The target was a cupin domain-containing protein from Enterobacterales.

Its sequence: MWQDPETGYLRRHVSPGEMPVDLVSVELPANTAVPMPAISYVSRRQLIWVIEGTLTFEAGTSTYEMAAGDCLELGDPADCVFRNKTTQGCRYAVIVLRPA

The starting minibinder: PSREEMLVLLKEALKEFANYSESTLNAYAEILYDFYMWITGDGNITYAMKFYAKASAKDKEVMIKALQLVLEQQ

A model of the two together, with the target as the first chain:
């Protein structure tokens, strides 16, 4: 488990580890934005699934507003921002696929 | 692979894309190891992200290509 002391962003790798899939839990505090460079997810296909709250995902010129229950497959790695524009916490899962 | 084994693989991958001094290879492999651990498991990328943000565009491209090469072997 890792928590960014500057933003309060909390990341927990929760899968048991032997499957070719990693499940990551993220808690993104209210009014918080976390930039992530493309290198942080190269060579992995990923899904973002919002569990609670609202997530604004920004990649390149695209912006995706995601409510609880929404799921987005990430495209090719690009510099991006995970943003919570609301006054409530946001919780989402990242599903990471290892290549075959 | 152990941390030491992975650092060797990352250094060899860096050599495929740039001609760095040994000290630079060692430093950049440590940065890539942090990203590798973040992508594949639990990792702290605070330092690696700050380092990467300050890197030249050429060094960023080399680091991305090297990490991709190693990750595709995993």
């Amino acid at each position: 488990m890792w928590q960014d002391p500057e933003t309060g962003y909390l990341r927990r790798h929760v899968s048991p580890g032997e499957m070719p899939v990693d499940l990551v839990s993220v808690e993104l505090p209210a009014n918080t934005a976390v930039p992530m460079p493309a290198i942080s997810y190269v060579s992995r296909r990923q899904l973002i699934w919002v569990i609670e709250g609202t997530l604004t995902f920004e990649a390149g010129t695209s912006t995706y507003e995601m409510a609880a229950g929404d799921c987005l497959e990430l495209g090719d790695p690009a510099d991006c921002v995970f943003r919570n524009k609301t006054t409530q916490g946001c919780r989402y899962a990242v599903i990471v696929l290892r290549p075959a | 692979p152990s941390r030491e084994e992975m650092l060797v693989l990352l250094k060899e991958a860096l050599k495929e894309f740039a001609n760095y001094s040994e000290s630079t290879l060692n430093a950049y492999a440590e940065i890539l190891y942090d990203f590798y651990m973040w992508i594949t498991g639990d990792g702290n990328i605070t330092y690696a992200m700050k380092f990467y943000a300050k890197a030249s565009a050429k060094d960023k491209e080399v680091m991305i290509k090297a990490l991709q090469l190693v990750l595709e072997q995993q």

None of these binders was made or tested, so every structure and outcome here is a prediction.

The first variant combined two substitutions in the binder's loop between helices 2 and 3, Gly41Tyr and Asn44Val. Gly41 had made a backbone hydrogen bond to the target's Arg11, while Asn44 lay against the target's Trp2 and hydrogen-bonded to it. In silico, affinity declined relative to the starting design. Tyr41 found no lasting partner and Val44 only grazed Trp2, so these hydrophobic side chains probably suited the loop poorly. The start remained the parent sequence, the best design so far and the basis for the next variant.

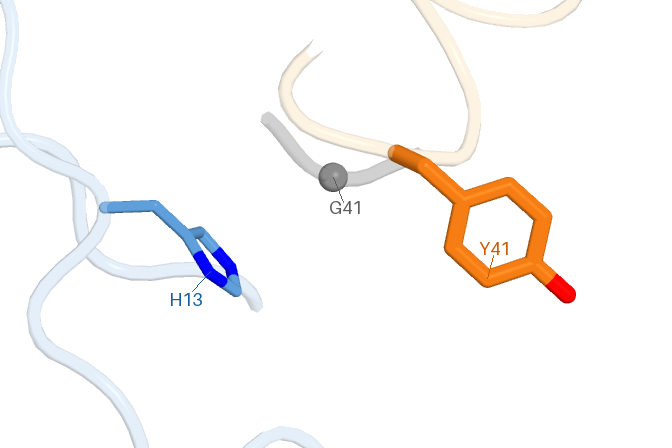
Gly41Tyr near the target's His13, with the old side chain gray, the new one orange and the target's residues blue. Here and below, any dashes link polar atoms that lie close in one sampled model; the text counts only contacts that most of the models share.

Next came Phe35Trp, Met49Leu, Tyr52Phe and Leu67Asp. The original residues, spread over helices 2, 3 and 4, had covered a hydrophobic stretch of the target: Met36, Pro37, Ile39 and Val42. After these substitutions, the binder was predicted to bind more loosely, and it could not be placed reliably. Burying a charged Asp67 against Ile39 and Val42 was a plausible cost, though it was never tested alone.

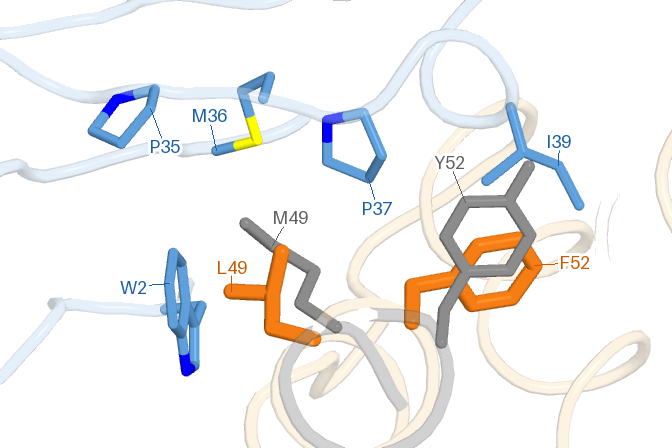
Met49Leu and Tyr52Phe with the target's Met36, Pro37 and Ile39.

Trp38Phe was then paired with Asn44Asp. On helix 2, Trp38 had nestled among the target's Trp2, Tyr9, Arg11, Met36 and Ser40, sharing Trp2 with Asn44. With the pair introduced, predicted affinity held steady, and the parent sequence stayed. Phe38 kept all those neighbors except Tyr9, and Asp44 preserved the hydrogen bond, although the binder's Met49 slipped off Met36. A smaller aromatic ring apparently did much the same job.

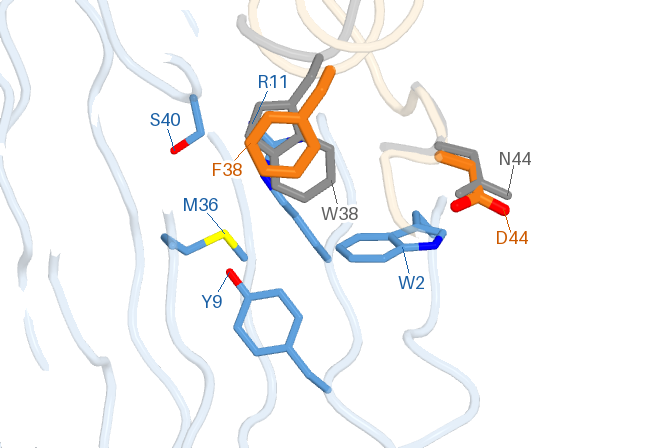
Trp38Phe and Asn44Asp with the target's Trp2, Tyr9, Arg11 and Met36.

Trp38Phe appeared again with Gly43Tyr, Asn44Gly and Gln68Leu. Alongside Trp38 and Asn44, Gly43 had brushed the target's Trp2 and Arg11, while Gln68 on helix 4 rested on the target's Val42. Computed affinity fell below that of the parent sequence, and no dependable binding arrangement emerged. Since Phe38 had just been tolerated, suspicion fell on the reshuffled loop glycines or on Leu68.

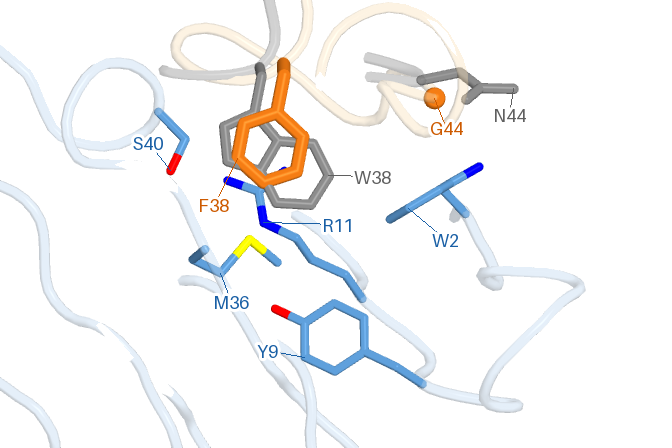
Trp38Phe and Asn44Gly with the target's Trp2, Arg11 and Met36.

Another variant carried Phe35Met, Gly41Ile, Tyr52Thr and Glu72Asp. Both aromatic residues had touched the target's Ile39, Gly41 had bonded to its Arg11, and Glu72 had just reached its Ser43. Afterward, the binder was expected to bind far more loosely. There was no trustworthy complex to inspect, but removing two rings from the hydrophobic face while crowding the loop may have weakened both regions at once.

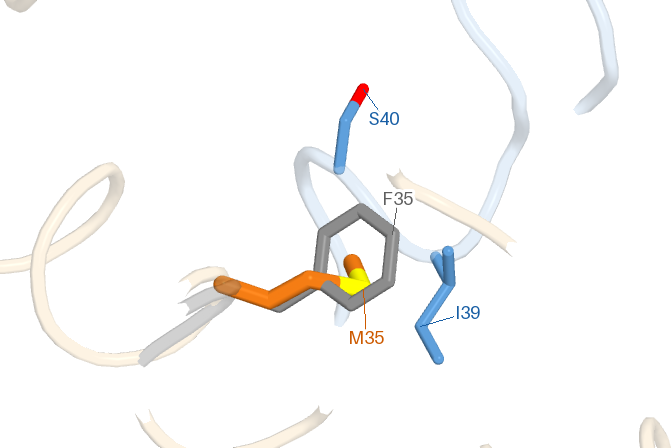
Phe35Met, laid onto the earlier design's pose, with the target's Ile39 and Ser40.

Phe35Trp and Glu72Asp were then tried together, changing the ring on the target's Ile39 and the acid that skimmed its Ser43. With these introduced, predicted affinity rose. Trp35 spread across the target's Pro37, Ile39 and Ser40, and Asp72 hydrogen-bonded to Ser43. Elsewhere, the binder's Thr46 gained a hydrogen bond to the target's Trp2, while the binder's Lys50 lost a salt bridge to the target's Glu6. The broader ring, the shorter acid or both could have helped, and both entered the parent sequence.

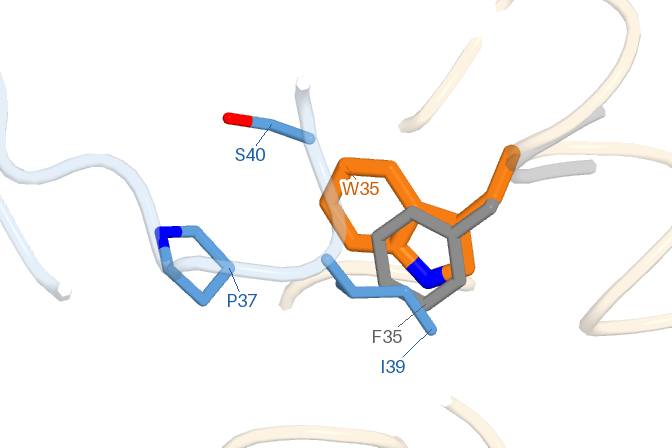
Phe35Trp with the target's Pro37, Ile39 and Ser40.

On that background came Trp35Tyr and Met49Lys. Trp35 had covered the target's Pro37, Ile39 and Ser40, and Met49 its Met36 and Pro37. In silico, this variant's affinity declined. Tyr35 kept the same partners, and Lys49 traded Pro37 for a hydrogen bond to the backbone of the target's Pro35. The binder's Leu71 also lost hold of the target's Arg44. Thinner coverage by the smaller ring may have contributed.

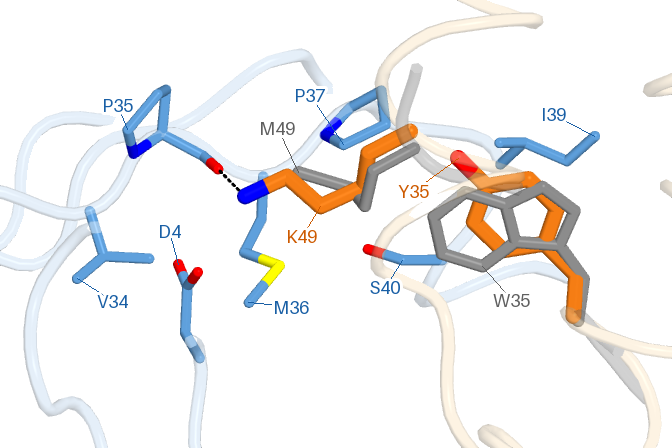
Trp35Tyr and Met49Lys with the target's Pro35, Met36, Pro37 and Ile39.

Back in the loop, Gly43Phe and Asn44Val replaced a glycine at the edge of the target's Trp2 and Arg11 and the asparagine bonded to Trp2. The resulting binder was predicted to bind much more loosely. Phe43 added no real contact, Val44 had no stable partner, and the binder's Ile45, Thr46 and Met49 all lost interactions. That spreading loss suggested a distorted loop, perhaps because a branched valine and a bulky ring restricted its backbone.

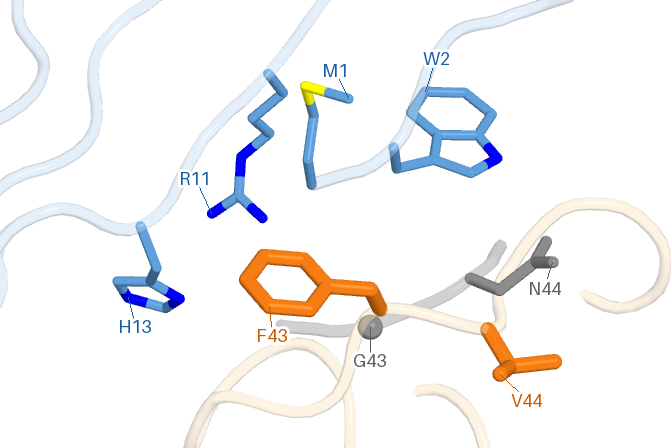
Gly43Phe and Asn44Val with the target's Met1, Trp2, Arg11 and His13.

On helix 4, the substitutions were Leu67Phe and Leu71Lys. Leu67 had sat against the target's Ile39 and Val42, and Leu71 against its Val42, Ser43 and Arg44. With both introduced, modelled affinity fell sharply. Phe67 retained its partners, but Lys71 made only glancing contact and lost the backbone hydrogen bond to Arg44. A charged side chain was probably a poor replacement for leucine beside Val42, although the bulk of Phe67 could also have shifted the fit.

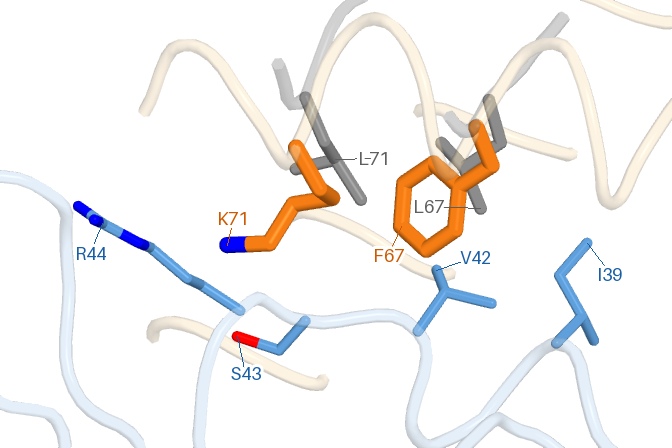
Leu71Lys and Leu67Phe with the target's Ile39, Val42, Ser43 and Arg44.

The next variant brought together Trp38Phe, Asn44Pro, Met49Lys and Leu67Met. Trp38 and Asn44 had shared the target's Trp2, Met49 had covered its Met36 and Pro37, and Leu67 its Ile39 and Val42. Computed affinity improved over the parent sequence, and all four were carried forward.

Phe38 and Pro44 both lay against Trp2, Lys49 hydrogen-bonded to the backbone of the target's Pro35, and Met67 kept the leucine's partners. The loop also engaged more of the target, with Gly41 bonding to His13 and Asp42 reaching Met1 and Arg12. Proline may have steadied a useful loop shape, though its effect was not isolated. Evidently, a hydrogen bond from position 44 was dispensable.

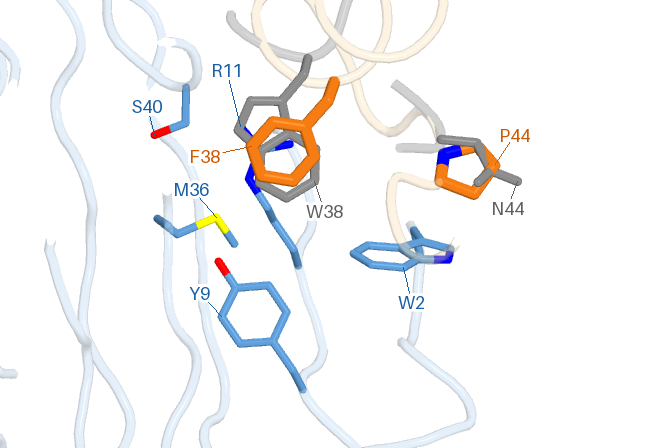
Trp38Phe and Asn44Pro with the target's Trp2, Arg11 and Met36.

Tyr47Glu, on helix 3, and Ala55Leu, in the following loop, changed two residues that had no persistent contact with the target. After these substitutions, the binder was predicted to bind more tightly, and this became the parent sequence. Leu55 still made no steady contact, and Glu47 sat near the target's Glu6, where like charges would ordinarily repel. The contacts did not explain this gain.

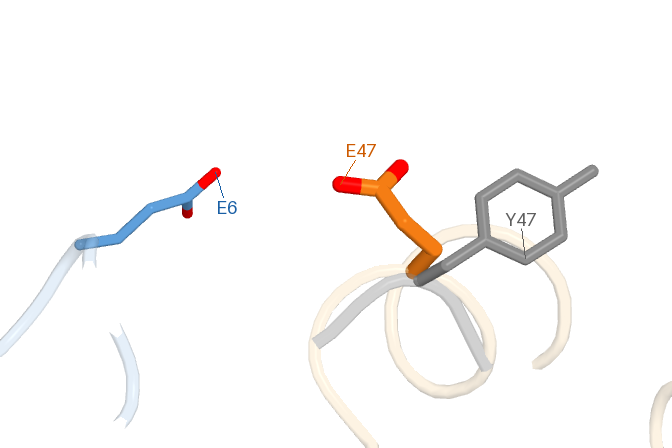
Tyr47Glu with the target's Glu6.

Then came Phe38Met and Lys49Arg. Phe38 had fitted among the target's Trp2, Arg11 and Met36, and Lys49 had bonded to its Pro35 backbone. With the pair introduced, predicted affinity fell. Met38 no longer touched Trp2, and Arg49 exchanged the backbone bond for a salt bridge to the target's Asp4. The new charge pairing apparently did not repay the loss of the ring, the hydrogen bond or both.

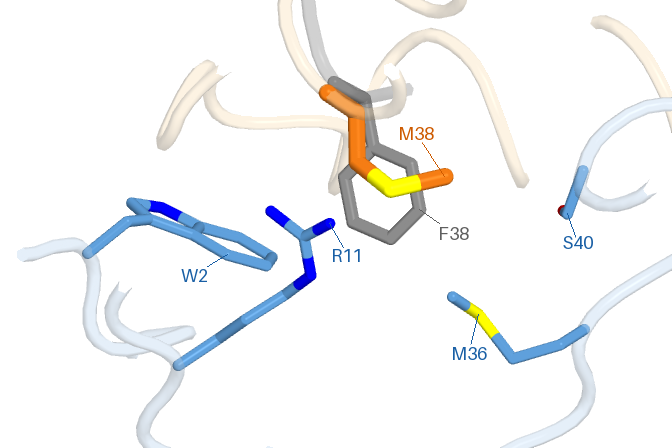
Phe38Met with the target's Trp2, Arg11, Met36 and Ser40.

Asp42Gly, Ile45Leu, Lys50Ile and Asp72Glu followed. Asp42 had hydrogen-bonded to the target's Met1 and His13, Ile45 had leaned on its Trp2, Lys50 had again paired with its Glu6, and Asp72 had bonded to its Ser43. In silico, affinity dropped far below that of the parent sequence, and the binder's position became uncertain. Disturbing several polar anchors together was a likely cause.

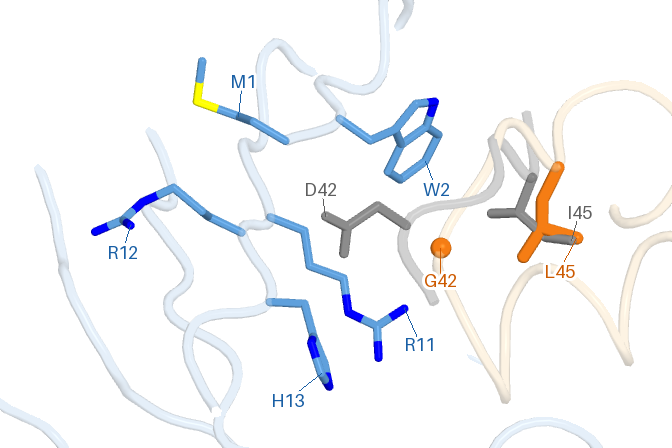
Asp42Gly and Ile45Leu with the target's Met1, Trp2, Arg12 and His13.

Another variant combined Leu32Ala, Gly41Lys, Met67Leu and Gln73Asn. The Gly41 backbone had bonded to the target's Arg11 and His13. Met67 had covered the target's Ile39 and Val42, Leu32 had scarcely reached Ile39, and Gln73 had no regular partner. After the changes, the binder was expected to bind far more loosely. Leu67 kept its contacts, and Ala32 and Asn73 had no lasting ones, but Lys41 lost both hydrogen bonds. This suggested that the loop needed glycine's small size or backbone freedom there.

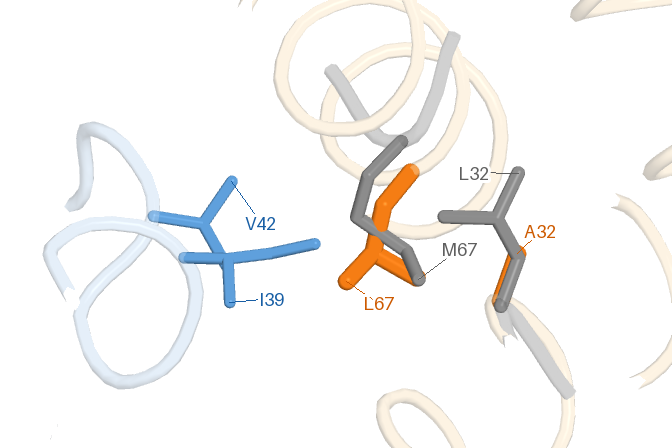
Met67Leu and Leu32Ala with the target's Ile39 and Val42.

Trp35Phe and Phe38Thr were tried with Gln68Leu and Asp72Glu. The two rings had spanned the target from Trp2 and Arg11 across to Ile39, while Gln68 and Asp72 met its Val42 and Ser43. With these introduced, modelled affinity fell steeply, and no convincing complex was found. Shrinking both aromatic residues of helix 2 plausibly removed too much packing surface, though the helix 4 changes may have shared the blame.

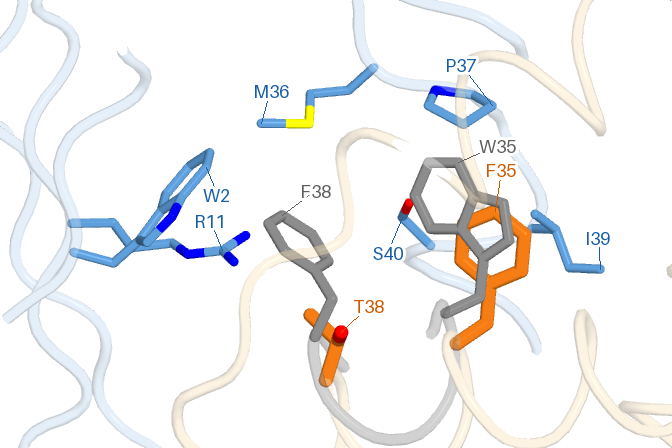
Trp35Phe and Phe38Thr with the target's Trp2, Arg11, Pro37 and Ile39.

Phe38Tyr and Asp72Trp altered the ring beside the target's Trp2, Arg11 and Met36 and the acid bonded to its Ser43. This variant's computed affinity declined greatly. Tyr38 gained hydrogen bonds to the target's Tyr9 and Arg11 but left Met36, while Trp72 lay on the target's Ser43, Arg44 and Pro99 without the old hydrogen bond. The binder's Ile39, Gly41 and Asp42 also lost contacts, so the larger side chains may have displaced their neighbors.

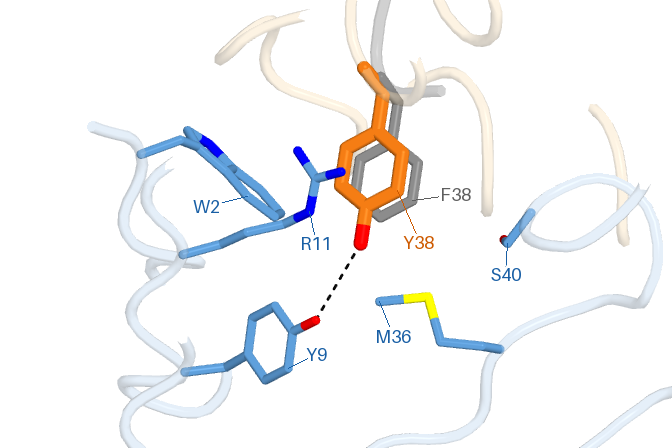
Phe38Tyr with the target's Trp2, Tyr9, Arg11 and Met36.

Trp35Tyr, Gly41Ser, Pro44Asp and Met67Leu came next. Trp35 and Met67 had shared the target's Ile39, Gly41 had bonded to its Arg11 and His13, and Pro44 had rested on its Trp2. Afterward, the binder was expected to bind much more loosely. All four positions kept their partners, and Asp44 added a hydrogen bond to Trp2, but the binder's Thr46 lost the target's Asp4 and Glu6. These contacts hardly explained so large a decline, though a less favorable loop shape or the smaller ring at 35 might have mattered.

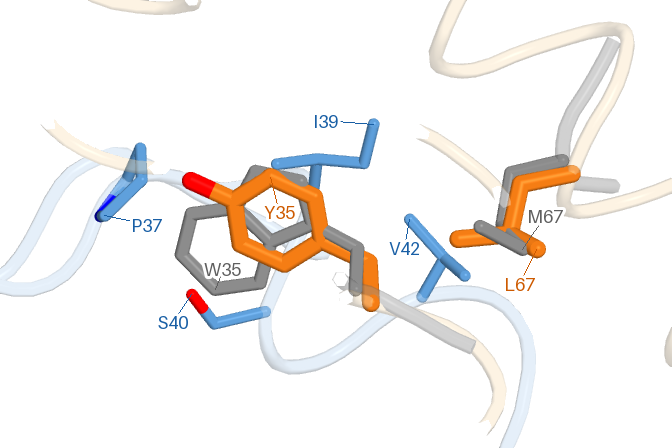
Trp35Tyr and Met67Leu with the target's Pro37, Ile39, Ser40 and Val42.

The best design overall therefore carried Phe35Trp, Trp38Phe, Asn44Pro, Tyr47Glu, Met49Lys, Ala55Leu, Leu67Met and Glu72Asp. Its predicted binding was far better than that of the start, and its interface was modelled with confidence.

Its sequence: PSREEMLVLLKEALKEFANYSESTLNAYAEILYDWYMFITGDGPITEAKKFYAKLSAKDKEVMIKAMQLVLDQQ

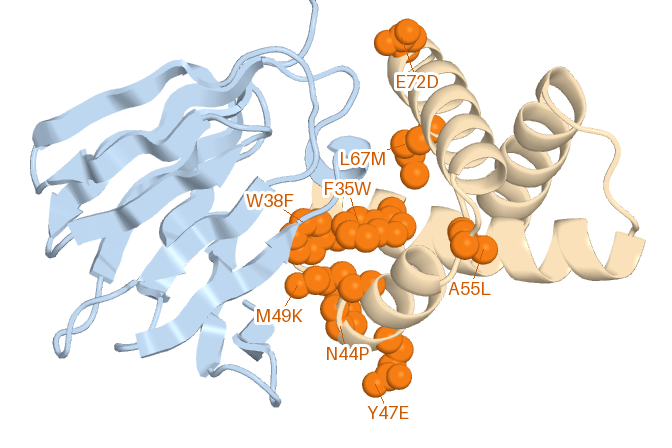
The final complex, with the target pale blue, the binder pale orange and the side chains that differ from the start as orange spheres.

So what did this target want from a binder? The predictions favored a broad hydrophobic face over its Pro37, Ile39 and Val42, built from the binder's Trp35, Tyr52, Ile64, Met67 and Leu71. They favored phenylalanine or tryptophan at binder position 38, against the target's Trp2, Arg11 and Met36. In the binder's loop, they favored Gly41 and Asp42 for hydrogen bonds around the target's Arg11 and His13, with Pro44 and Ile45 on its Trp2. Polar side chains completed the interface, with the binder's Thr46, Lys49, Lys50 and Asp72 meeting the target's Asp4, Pro35 backbone, Glu6 and Ser43, respectively.

The predictions disfavored variants that replaced Gly41, put a ring at 43 or valine at 44, removed the ring at 35 or 38, or placed a charge at 67 or 71. Because every variant changed several residues, each of these preferences remained an inference from combinations.